# Side-chain replacements in a nanobody against an Enterobacter kobei DUF4354 protein

The starting design is a 123-residue nanobody (VHH) that sits against a DUF4354 family protein from Enterobacter kobei, using its three CDR loops and part of its framework. All structures here are computed models of the complex, and the outcomes are predictions drawn from them, not measurements.

Target sequence: MFYKIIMFVYAALIFPTFASQVDDIAVFAFENSIGSISDNRNEAYVKSFNVTITNLSNEKVDLKGLCLKAFSPDKQSFVLHEADEILLTGSLKGNESLDGQATFVSKNSDVHNASMLKISKSC

Starting design: QVQLVETGGGLVQAGGSLRLSCVASGGLSSIQRVGWFRQAPGKERDFVAGIYINTGKPYYQDSVKGRFTISRDNAKNTVYLQMNSLKPEDTAVYYCKARLKWFSLDDLSNHVWGRGTLVTVSS

Predicted structure:
């Protein structure tokens, strides 16, 4: 599912910094469509999800600058192709949710194995 | 095939209203949703409001909720943005963007932008 990682960072030169706000965002994803598109020269595989992003904290969270990624059960990751703008740039007050669609496209059919979506700081 | 033309921009005093129109040549049948975006001088283009063409379901950025209303008229192939209680900070070039139901296999593109219309809100 997910886990919380909280680290305090002091002025030591090598301490990593972690943003705890990502740990407080739940992503609910349900398959909307799965398919392929082709012509004589090109092939692409498409999978889309109906997505709910929920802020589990009492603090306002800004989605701008965060990335929505998909993962297969064997932990292969997939880059977002397109999503409703509110999922990418929205702001969530405490305990608010945003709904929208997200689409993943790849030349490789492995994108059809995508089954879990997460919010990440790393694109 | 789809081209978007925005109209309705102009100069208005704070507290006033404007109605923007986004006309889709080629019609709305190939369009999944239309969004309005705005770009103030020296700033990035920001999402304002969107609407799903098949359902008419609108969605808004927080900063415009309660002041702006997006709607569609499928018979006229037009999406409207009614802007009320305008503030000087609403001054920007407003663009409409259509997300298409399908995408190009050549570049995987699935959207079209209009050329924009200027809205100036004077104090």
């Amino acid at each position: 599912m997910f886990y919380k990682i909280i680290m305090f960072v002091y002025a030591a030169l090598i301490f990593p910094t972690f943003a705890s706000q990502v740990d407080d965002i739940a992503v609910f994803a349900f398959e909307n469509s799965i398919g392929s598109i082709s012509d004589n020269r090109n092939e692409a595989y498409v999978k889309s999800f109906n997505v709910t992003i929920t802020n589990l904290s009492n603090e306002k969270v800004d989605l701008k600058g965060l990335c929505l990624k998909a993962f297969s059960p064997d932990k292969q990751s997939f880059v977002l192709h397109e999503a409703d703008e509110i999922l990418l740039t929205g702001s969530l007050k405490g305990n608010e949710s945003l709904d929208g669609q997200a689409t993943f496209v790849s030349k490789n059919s492995d994108v059809h194995n995508a089954s879990m979506l997460k919010i990440s700081k790393s694109c | 095939q789809v081209q978007l033309v925005e109209t309705g921009g102009g100069l208005v005093q704070a507290g006033g209203s404007l109605r923007l129109s986004c006309v889709a040549s080629g019609g709305l049948s190939s369009i999944q949703r239309v969004g309005w975006f705005r770009q103030a001088p020296g700033k990035e283009r920001d999402f304002v409001a969107g609407i799903y063409i098949n359902t008419g379901k609108p969605y808004y950025q927080d900063s415009v909720k309660g002041r702006f209303t997006i709607s569609r008229d499928n018979a006229k192939n037009t999406v409207y943005l009614q802007m009320n209680s305008l503030k000087p900070e609403d001054t920007a070039v407003y663009y409409c963007k259509a997300r298409l139901k399908w995408f190009s296999l050549d570049d995987l593109s699935n959207h079209v932008w209009g050329r924009g219309t200027l809205v100036t809100v004077s104090s």

Numbering is sequential along each chain and follows no antibody scheme.

The binder's Arg33 (CDR1) and Arg99 (CDR3) form salt bridges with Glu82 and Asp84, part of an acidic stretch on the target, while framework Phe37 and Phe47 rest against target Glu85. In CDR3, Phe103, Leu105 and Leu108 cover a strand surface that includes target Ile37, Ala44, Val46 and Val105. Binder Gln32 also hydrogen-bonds to target Gln101, and binder Asp46 pairs with target Lys64.

## 1. Tyrosine 52 to histidine

The binder's Tyr52, in CDR2, lies against target Asp84 and hydrogen-bonds to it. Replacing it with histidine is predicted to be advantageous, and this variant becomes the working design.

His52 keeps the hydrogen bond with less packing. The smaller polar ring may sit more comfortably beside the carboxylate, although the contacts alone do not explain the gain.

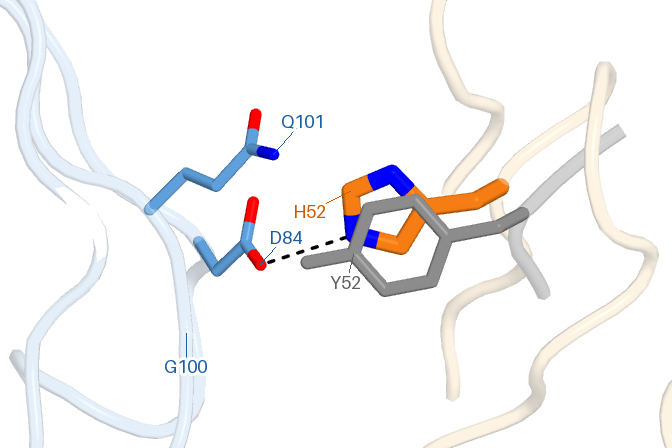
Tyrosine 52 (gray) to histidine (orange), with target Asp84, Gly100 and Gln101 in blue. Throughout, dashed lines are the polar contacts of just the one model drawn; the discussion ignores those that don't recur across predictions.

## 2. Histidine 52 to arginine

Arginine replaces the histidine that hydrogen-bonds to target Asp84. The change is predicted to be neutral, so the working design keeps His52.

Arg52 forms a salt bridge with Asp84, and both packs against and hydrogen-bonds to target Gln101. Target Glu85 gains a salt bridge with binder Lys97 but loses a hydrogen bond from binder Tyr59. The cost of ordering and desolvating a long charged side chain may offset the added contacts.

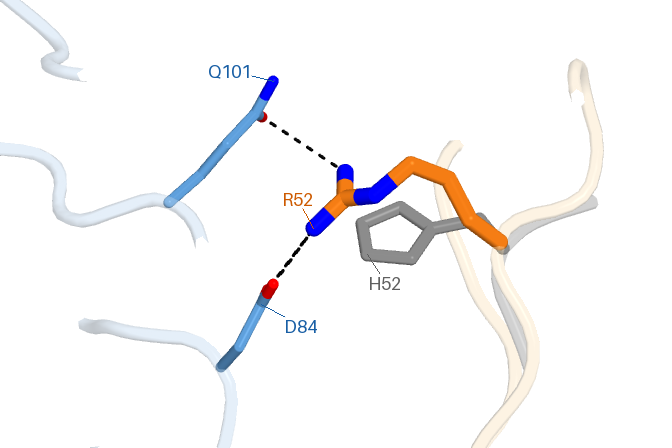
Histidine 52 to arginine, beside target Asp84 and Gln101.

## 3. Leucine 105 to phenylalanine

In CDR3, Leu105 nestles against target Ile37, Ser38, Asp39 and Asn42, and its backbone hydrogen-bonds to target Lys107. Phenylalanine here is expected to reduce affinity sharply, and leucine stays.

The ring touches the same side-chain partners and reaches target Glu43 and Ala44, but the backbone bond is lost. Its bulk probably shifts the loop, so broader contact comes with a poorer fit.

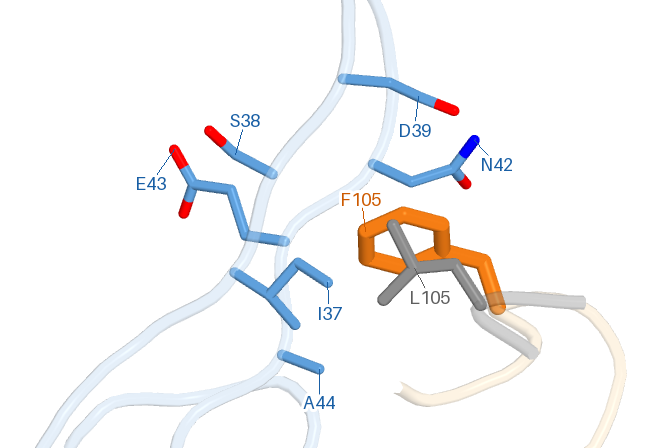
Leucine 105 to phenylalanine, among target Ile37, Ser38, Asp39, Asn42, Glu43 and Ala44.

## 4. Histidine 52 to asparagine and leucine 108 to tyrosine

Binder His52 hydrogen-bonds to target Asp84, while Leu108 contacts target Val105 and Lys107 and bonds through its backbone to target His81. Introducing asparagine and tyrosine together is computed to be strongly unfavorable. Neither is kept.

The variant has no reliably modeled position on the target, so its contacts are unknown. Tyrosine may be too large for its site, but the two effects cannot be separated.

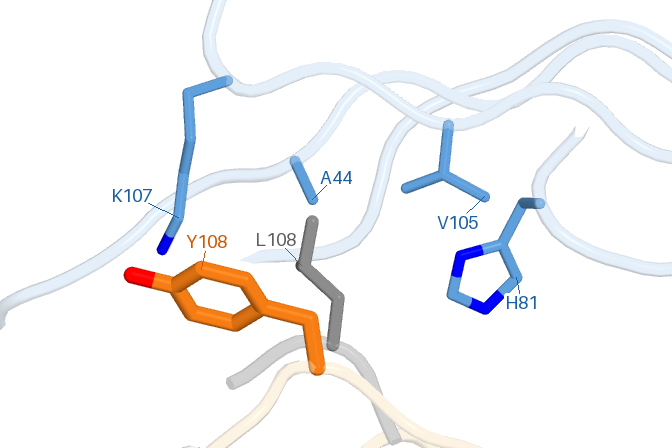
Leucine 108 to tyrosine, overlaid on the earlier design's pose, with target Ala44, His81, Val105 and Lys107.

## 5. Aspartate 106 to serine

Asp106 in CDR3 only grazes target Asn42 and Lys107. Serine is predicted to be tolerated, with no clear gain, and the working design is unchanged.

Ser106 retains just a glancing contact with Lys107, which suggests that neither side chain contributes much.

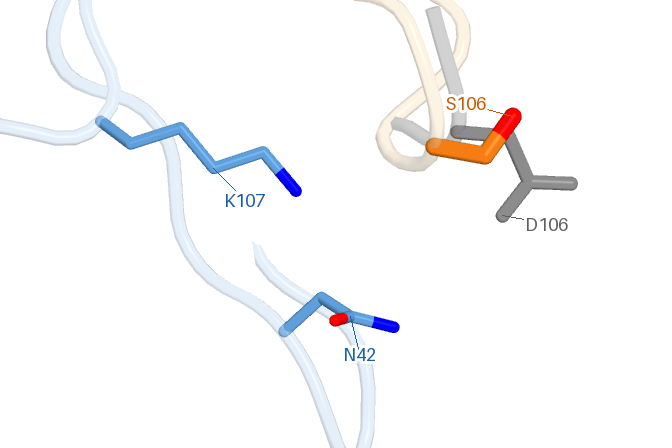
Aspartate 106 to serine, near target Asn42 and Lys107.

## 6. Leucine 105 to glutamate

This variant puts an acid in place of the leucine lying on target Ile37, Ser38, Asp39 and Asn42. The replacement is predicted to be severely damaging and is dropped.

No dependable arrangement of the complex emerges. A carboxylate would plausibly give up nonpolar packing and be repelled by target Asp39 and Glu43.

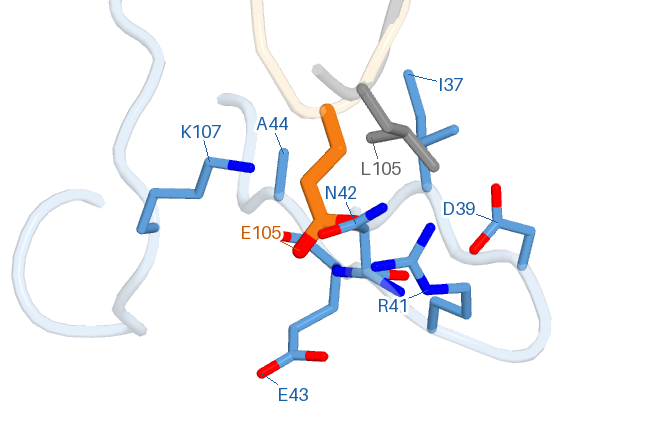
Leucine 105 to glutamate, overlaid on the earlier design's pose, with target residues including Ile37, Asp39, Asn42 and Glu43.

## 7. Arginine 33 to tyrosine

The binder's Arg33 forms salt bridges with target Glu82, Asp84 and Glu85, packs against Asp84 and hydrogen-bonds to the backbone of target Ala83. Tyrosine in its place is expected to enhance affinity, and it joins His52 in the working design.

Tyr33 lies on Asp84 and hydrogen-bonds to Glu85, which loses its bond to binder Tyr59. Elsewhere, binder Phe47 now meets target Ile86, His52 meets target Gln101, and binder Lys57 pairs with target Asp99. Because binder Arg99 already serves the acidic stretch, a second arginine may add little, while the ring may let neighboring residues settle closer.

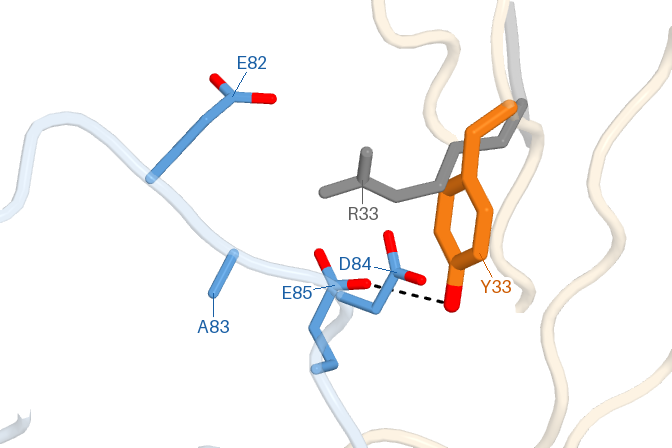
Arginine 33 to tyrosine, facing target Glu82, Ala83, Asp84 and Glu85.

## 8. Leucine 108 to proline

Binder Leu108 touches target Val105 and Lys107, with a backbone hydrogen bond to target His81. Proline is predicted to be highly deleterious, so leucine is retained.

The binder can no longer be placed with confidence. Proline lacks an amide hydrogen and restricts the backbone, so it could disrupt both the bond to His81 and the shape of the loop.

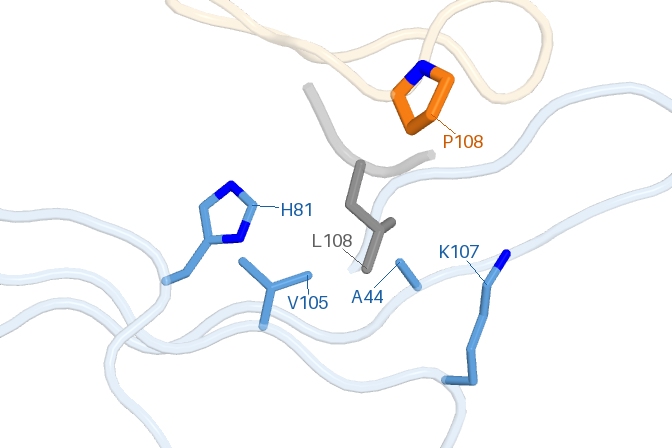
Leucine 108 to proline, overlaid on the earlier design's pose, with target Ala44, His81, Val105 and Lys107.

## 9. Phenylalanine 103 to valine and leucine 105 to phenylalanine

The binder's Phe103 rests on target Ile37, Val46, His81 and Val105. Its Leu105 now spans target Ile37 to Asp39 and Asn42 to Ala44, still bonding to target Lys107. Replacing them with valine and phenylalanine is expected to reduce affinity greatly, and the working design stands.

The modeled complex is too uncertain to give contacts. Phe105 was unfavorable alone in variant 3 and may account for much of the loss, leaving the share of Val103 unknown.

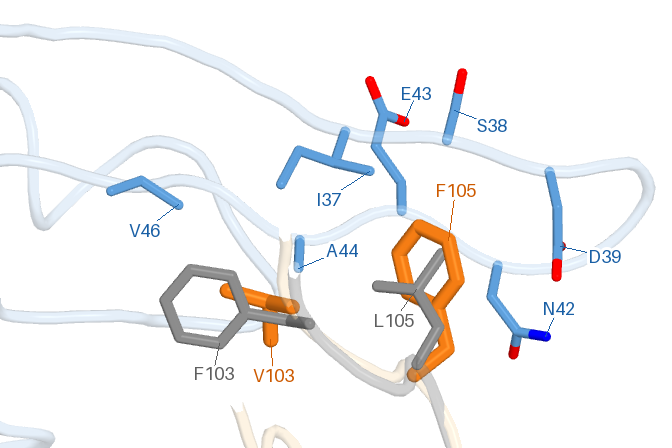
Phenylalanine 103 to valine and leucine 105 to phenylalanine, with target Ile37 to Asp39, Asn42 to Ala44, and Val46.

## 10. Phenylalanine 103 to serine

Here serine alone replaces the ring that covers target Ile37, Val46, His81 and Val105. The result is computed to be unfavorable, and Phe103 stays.

Ser103 scarcely reaches Ile37, and binder Leu105 loses its contacts with target Ser38, Glu43 and Lys107. Binder Trp102 moves onto Ile37 and Val46, and binder Tyr59 onto target Asp99, without making up the difference. The phenyl ring probably both covers the hydrophobic patch and steadies the loop.

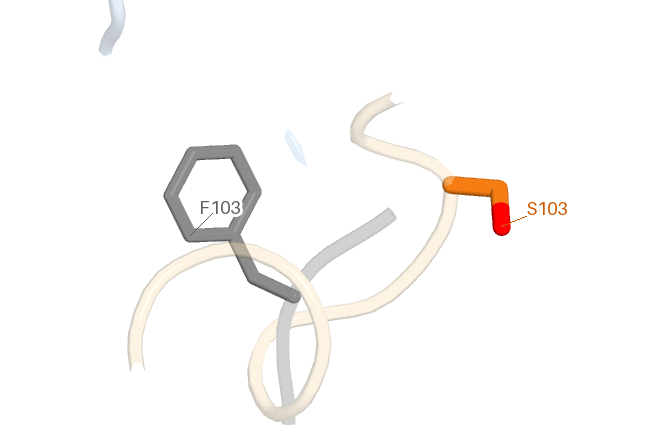
Phenylalanine 103 to serine, with the earlier binder overlaid on the new pose and no target residue close enough to draw.

## 11. Phenylalanine 103 to leucine and leucine 105 to phenylalanine

This variant swaps the binder's ring on target Ile37, Val46, His81 and Val105 with its leucine on the patch around target Asp39 and Asn42. The exchange is predicted to be very damaging and is not adopted.

Leu103 merely brushes Ile37, while Phe105 keeps most of the former packing at its site. Binder Arg99 loses its bonds to target Glu82 and Ala83, and Leu108 leaves target Val105. With composition unchanged, the placement of each shape seems to matter more than overall hydrophobicity.

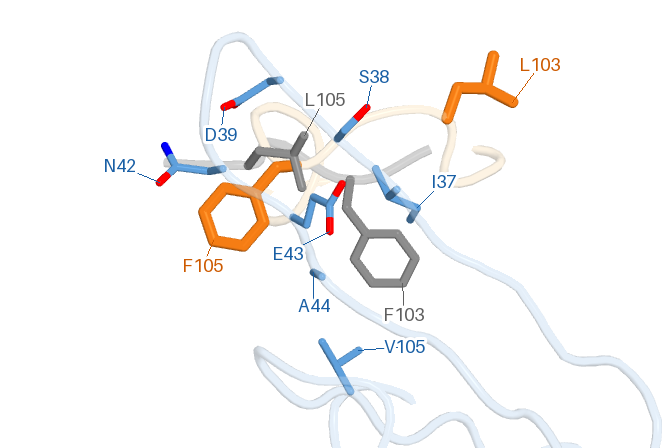
Phenylalanine 103 to leucine and leucine 105 to phenylalanine, with target Ile37 to Asp39, Asn42 to Ala44, and Val105.

## 12. Tyrosine 59 to arginine and leucine 105 to phenylalanine

Tyr59 in CDR2 leans on target Ile86 and Gly100, and Leu105 occupies its patch beside target Ile37. Changing them to arginine and phenylalanine is computed to be highly unfavorable, and both are discarded.

The binding geometry is unresolved. Every variant carrying Phe105 so far fares poorly, so this one says little about Arg59.

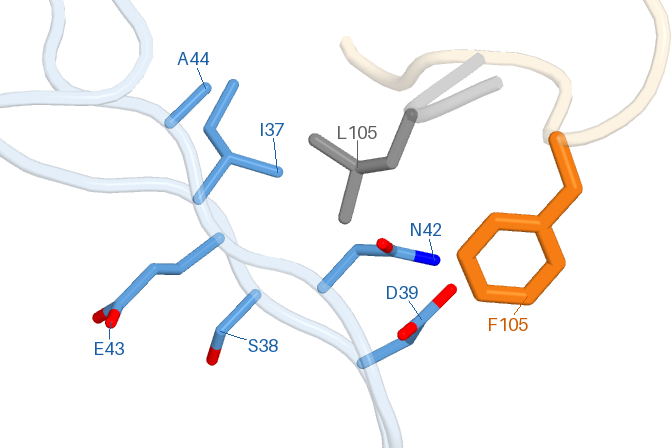
Leucine 105 to phenylalanine, overlaid on the earlier design's pose, with target Ile37 to Asp39 and Asn42 to Ala44.

## 13. Histidine 52 to alanine and arginine 99 to asparagine

Binder His52 hydrogen-bonds to target Asp84 and touches target Gln101. Arg99 forms salt bridges with target Glu82 and Asp84 and bonds to the backbone of target Ala83. Shortening them to alanine and asparagine is predicted to be strongly deleterious, leaving the working design as it is.

No trustworthy pose results. Both replacements remove partners of Asp84, which likely weakens the hold on the acidic stretch, though neither can be blamed alone.

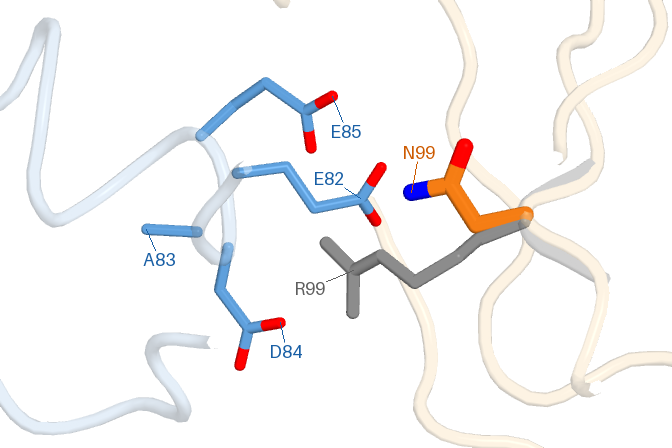
Arginine 99 to asparagine, overlaid on the earlier design's pose, with target Glu82, Ala83, Asp84 and Glu85.

## 14. Histidine 52 to arginine and tyrosine 59 to asparagine

In CDR2, His52 contacts target Asp84 and Gln101, and Tyr59 contacts target Ile86 and Gly100. Arginine and asparagine in their places are predicted to be beneficial, and both enter the working design.

Arg52 makes a salt bridge with Asp84 and hydrogen-bonds to Gln101 while packing against it. Asn59 still touches Ile86, and binder Tyr33 loses its hydrogen bond to target Glu85. Arg52 was neutral in variant 2, when binder Arg33 was present. It may be more useful without that competing charge, or Asn59 may supply the gain.

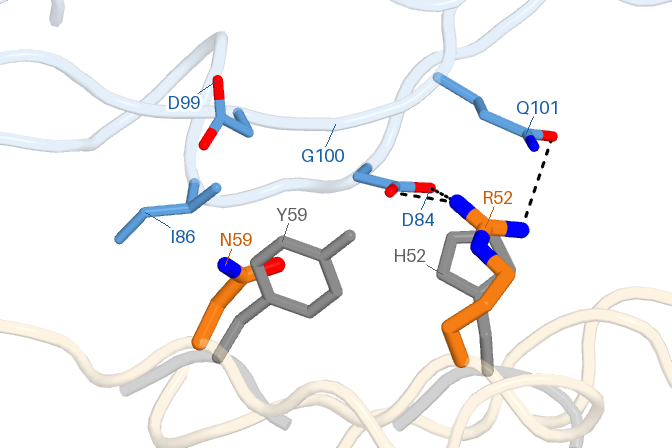
Histidine 52 to arginine and tyrosine 59 to asparagine, with target Asp84, Ile86, Asp99, Gly100 and Gln101.

## 15. Leucine 108 to isoleucine

The binder's Leu108 sits against target Val105 and bonds through its backbone to target His81. Its isomer isoleucine is expected to reduce affinity, so leucine remains.

Ile108 preserves the hydrogen bond but packs against His81 instead of Val105. Branching nearer the backbone probably keeps it from reaching that nonpolar partner.

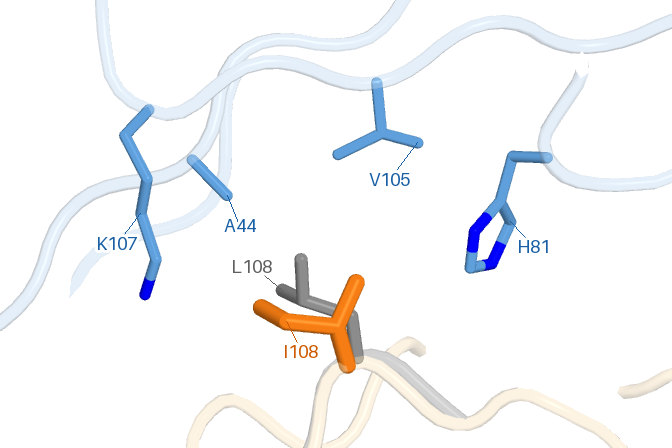
Leucine 108 to isoleucine, with target Ala44, His81, Val105 and Lys107.

## 16. Tyrosine 33 to arginine

Binder Tyr33, which lies on target Asp84, reverts to the starting arginine. The reversal is computed to be unfavorable, and tyrosine is kept.

Arg33 packs against Asp84 and forms salt bridges with it and target Glu85. Binder Arg52, Lys97 and Arg99 already engage these acids, so another cation may bring more repulsion and desolvation cost than attraction.

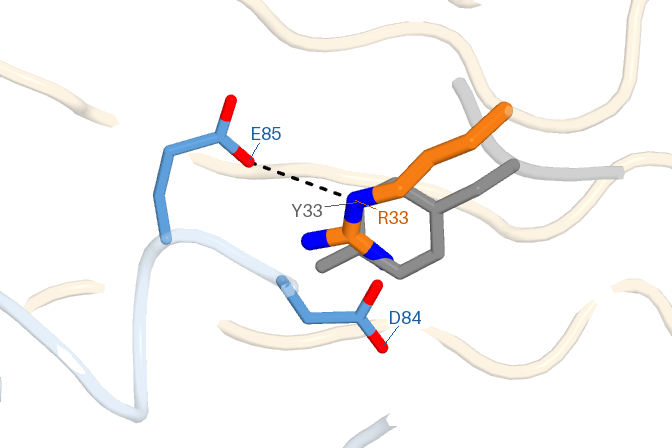
Tyrosine 33 to arginine, beside target Asp84 and Glu85.

## The resulting design and the target's preferences

The best design is variant 14, which differs from the start by arginine 33 to tyrosine, tyrosine 52 to arginine and tyrosine 59 to asparagine. It is predicted to bind far better than the starting design, and its interface is modeled with confidence.

Final design: QVQLVETGGGLVQAGGSLRLSCVASGGLSSIQYVGWFRQAPGKERDFVAGIRINTGKPNYQDSVKGRFTISRDNAKNTVYLQMNSLKPEDTAVYYCKARLKWFSLDDLSNHVWGRGTLVTVSS

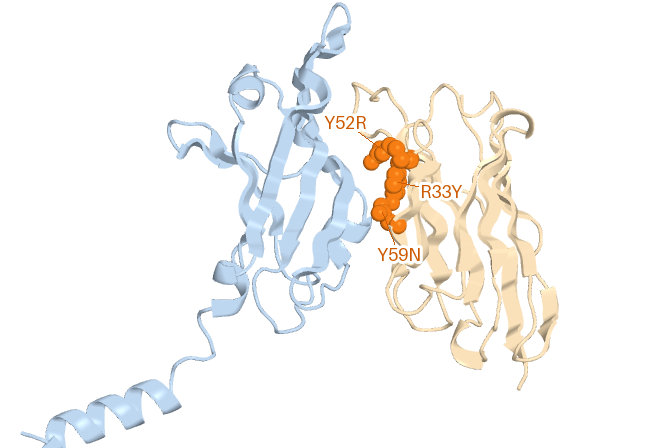
The whole final complex, with the target pale blue, the binder pale orange and the side chains that differ from the start as orange spheres.

On the target's strands, the predictions favor closely fitted hydrophobic side chains in CDR3. These are phenylalanine at 103 over target Val46, His81 and Val105, leucine at 105 beside target Ile37, and leucine at 108 on target Val105, with its backbone bonded to His81. They disfavor serine at 103, phenylalanine or glutamate at 105, and proline or even isoleucine at 108. Binder position 106 accepts either aspartate or serine.

At the target's Glu82, Asp84 and Glu85, the predictions favor well-placed positive charge, supplied in the final design by Arg52, Lys97 and Arg99. Arg52 is favored in combination with Asn59, which joins framework Phe47 against target Ile86. At binder position 33 they favor tyrosine over a further arginine, despite the salt bridges that arginine can make.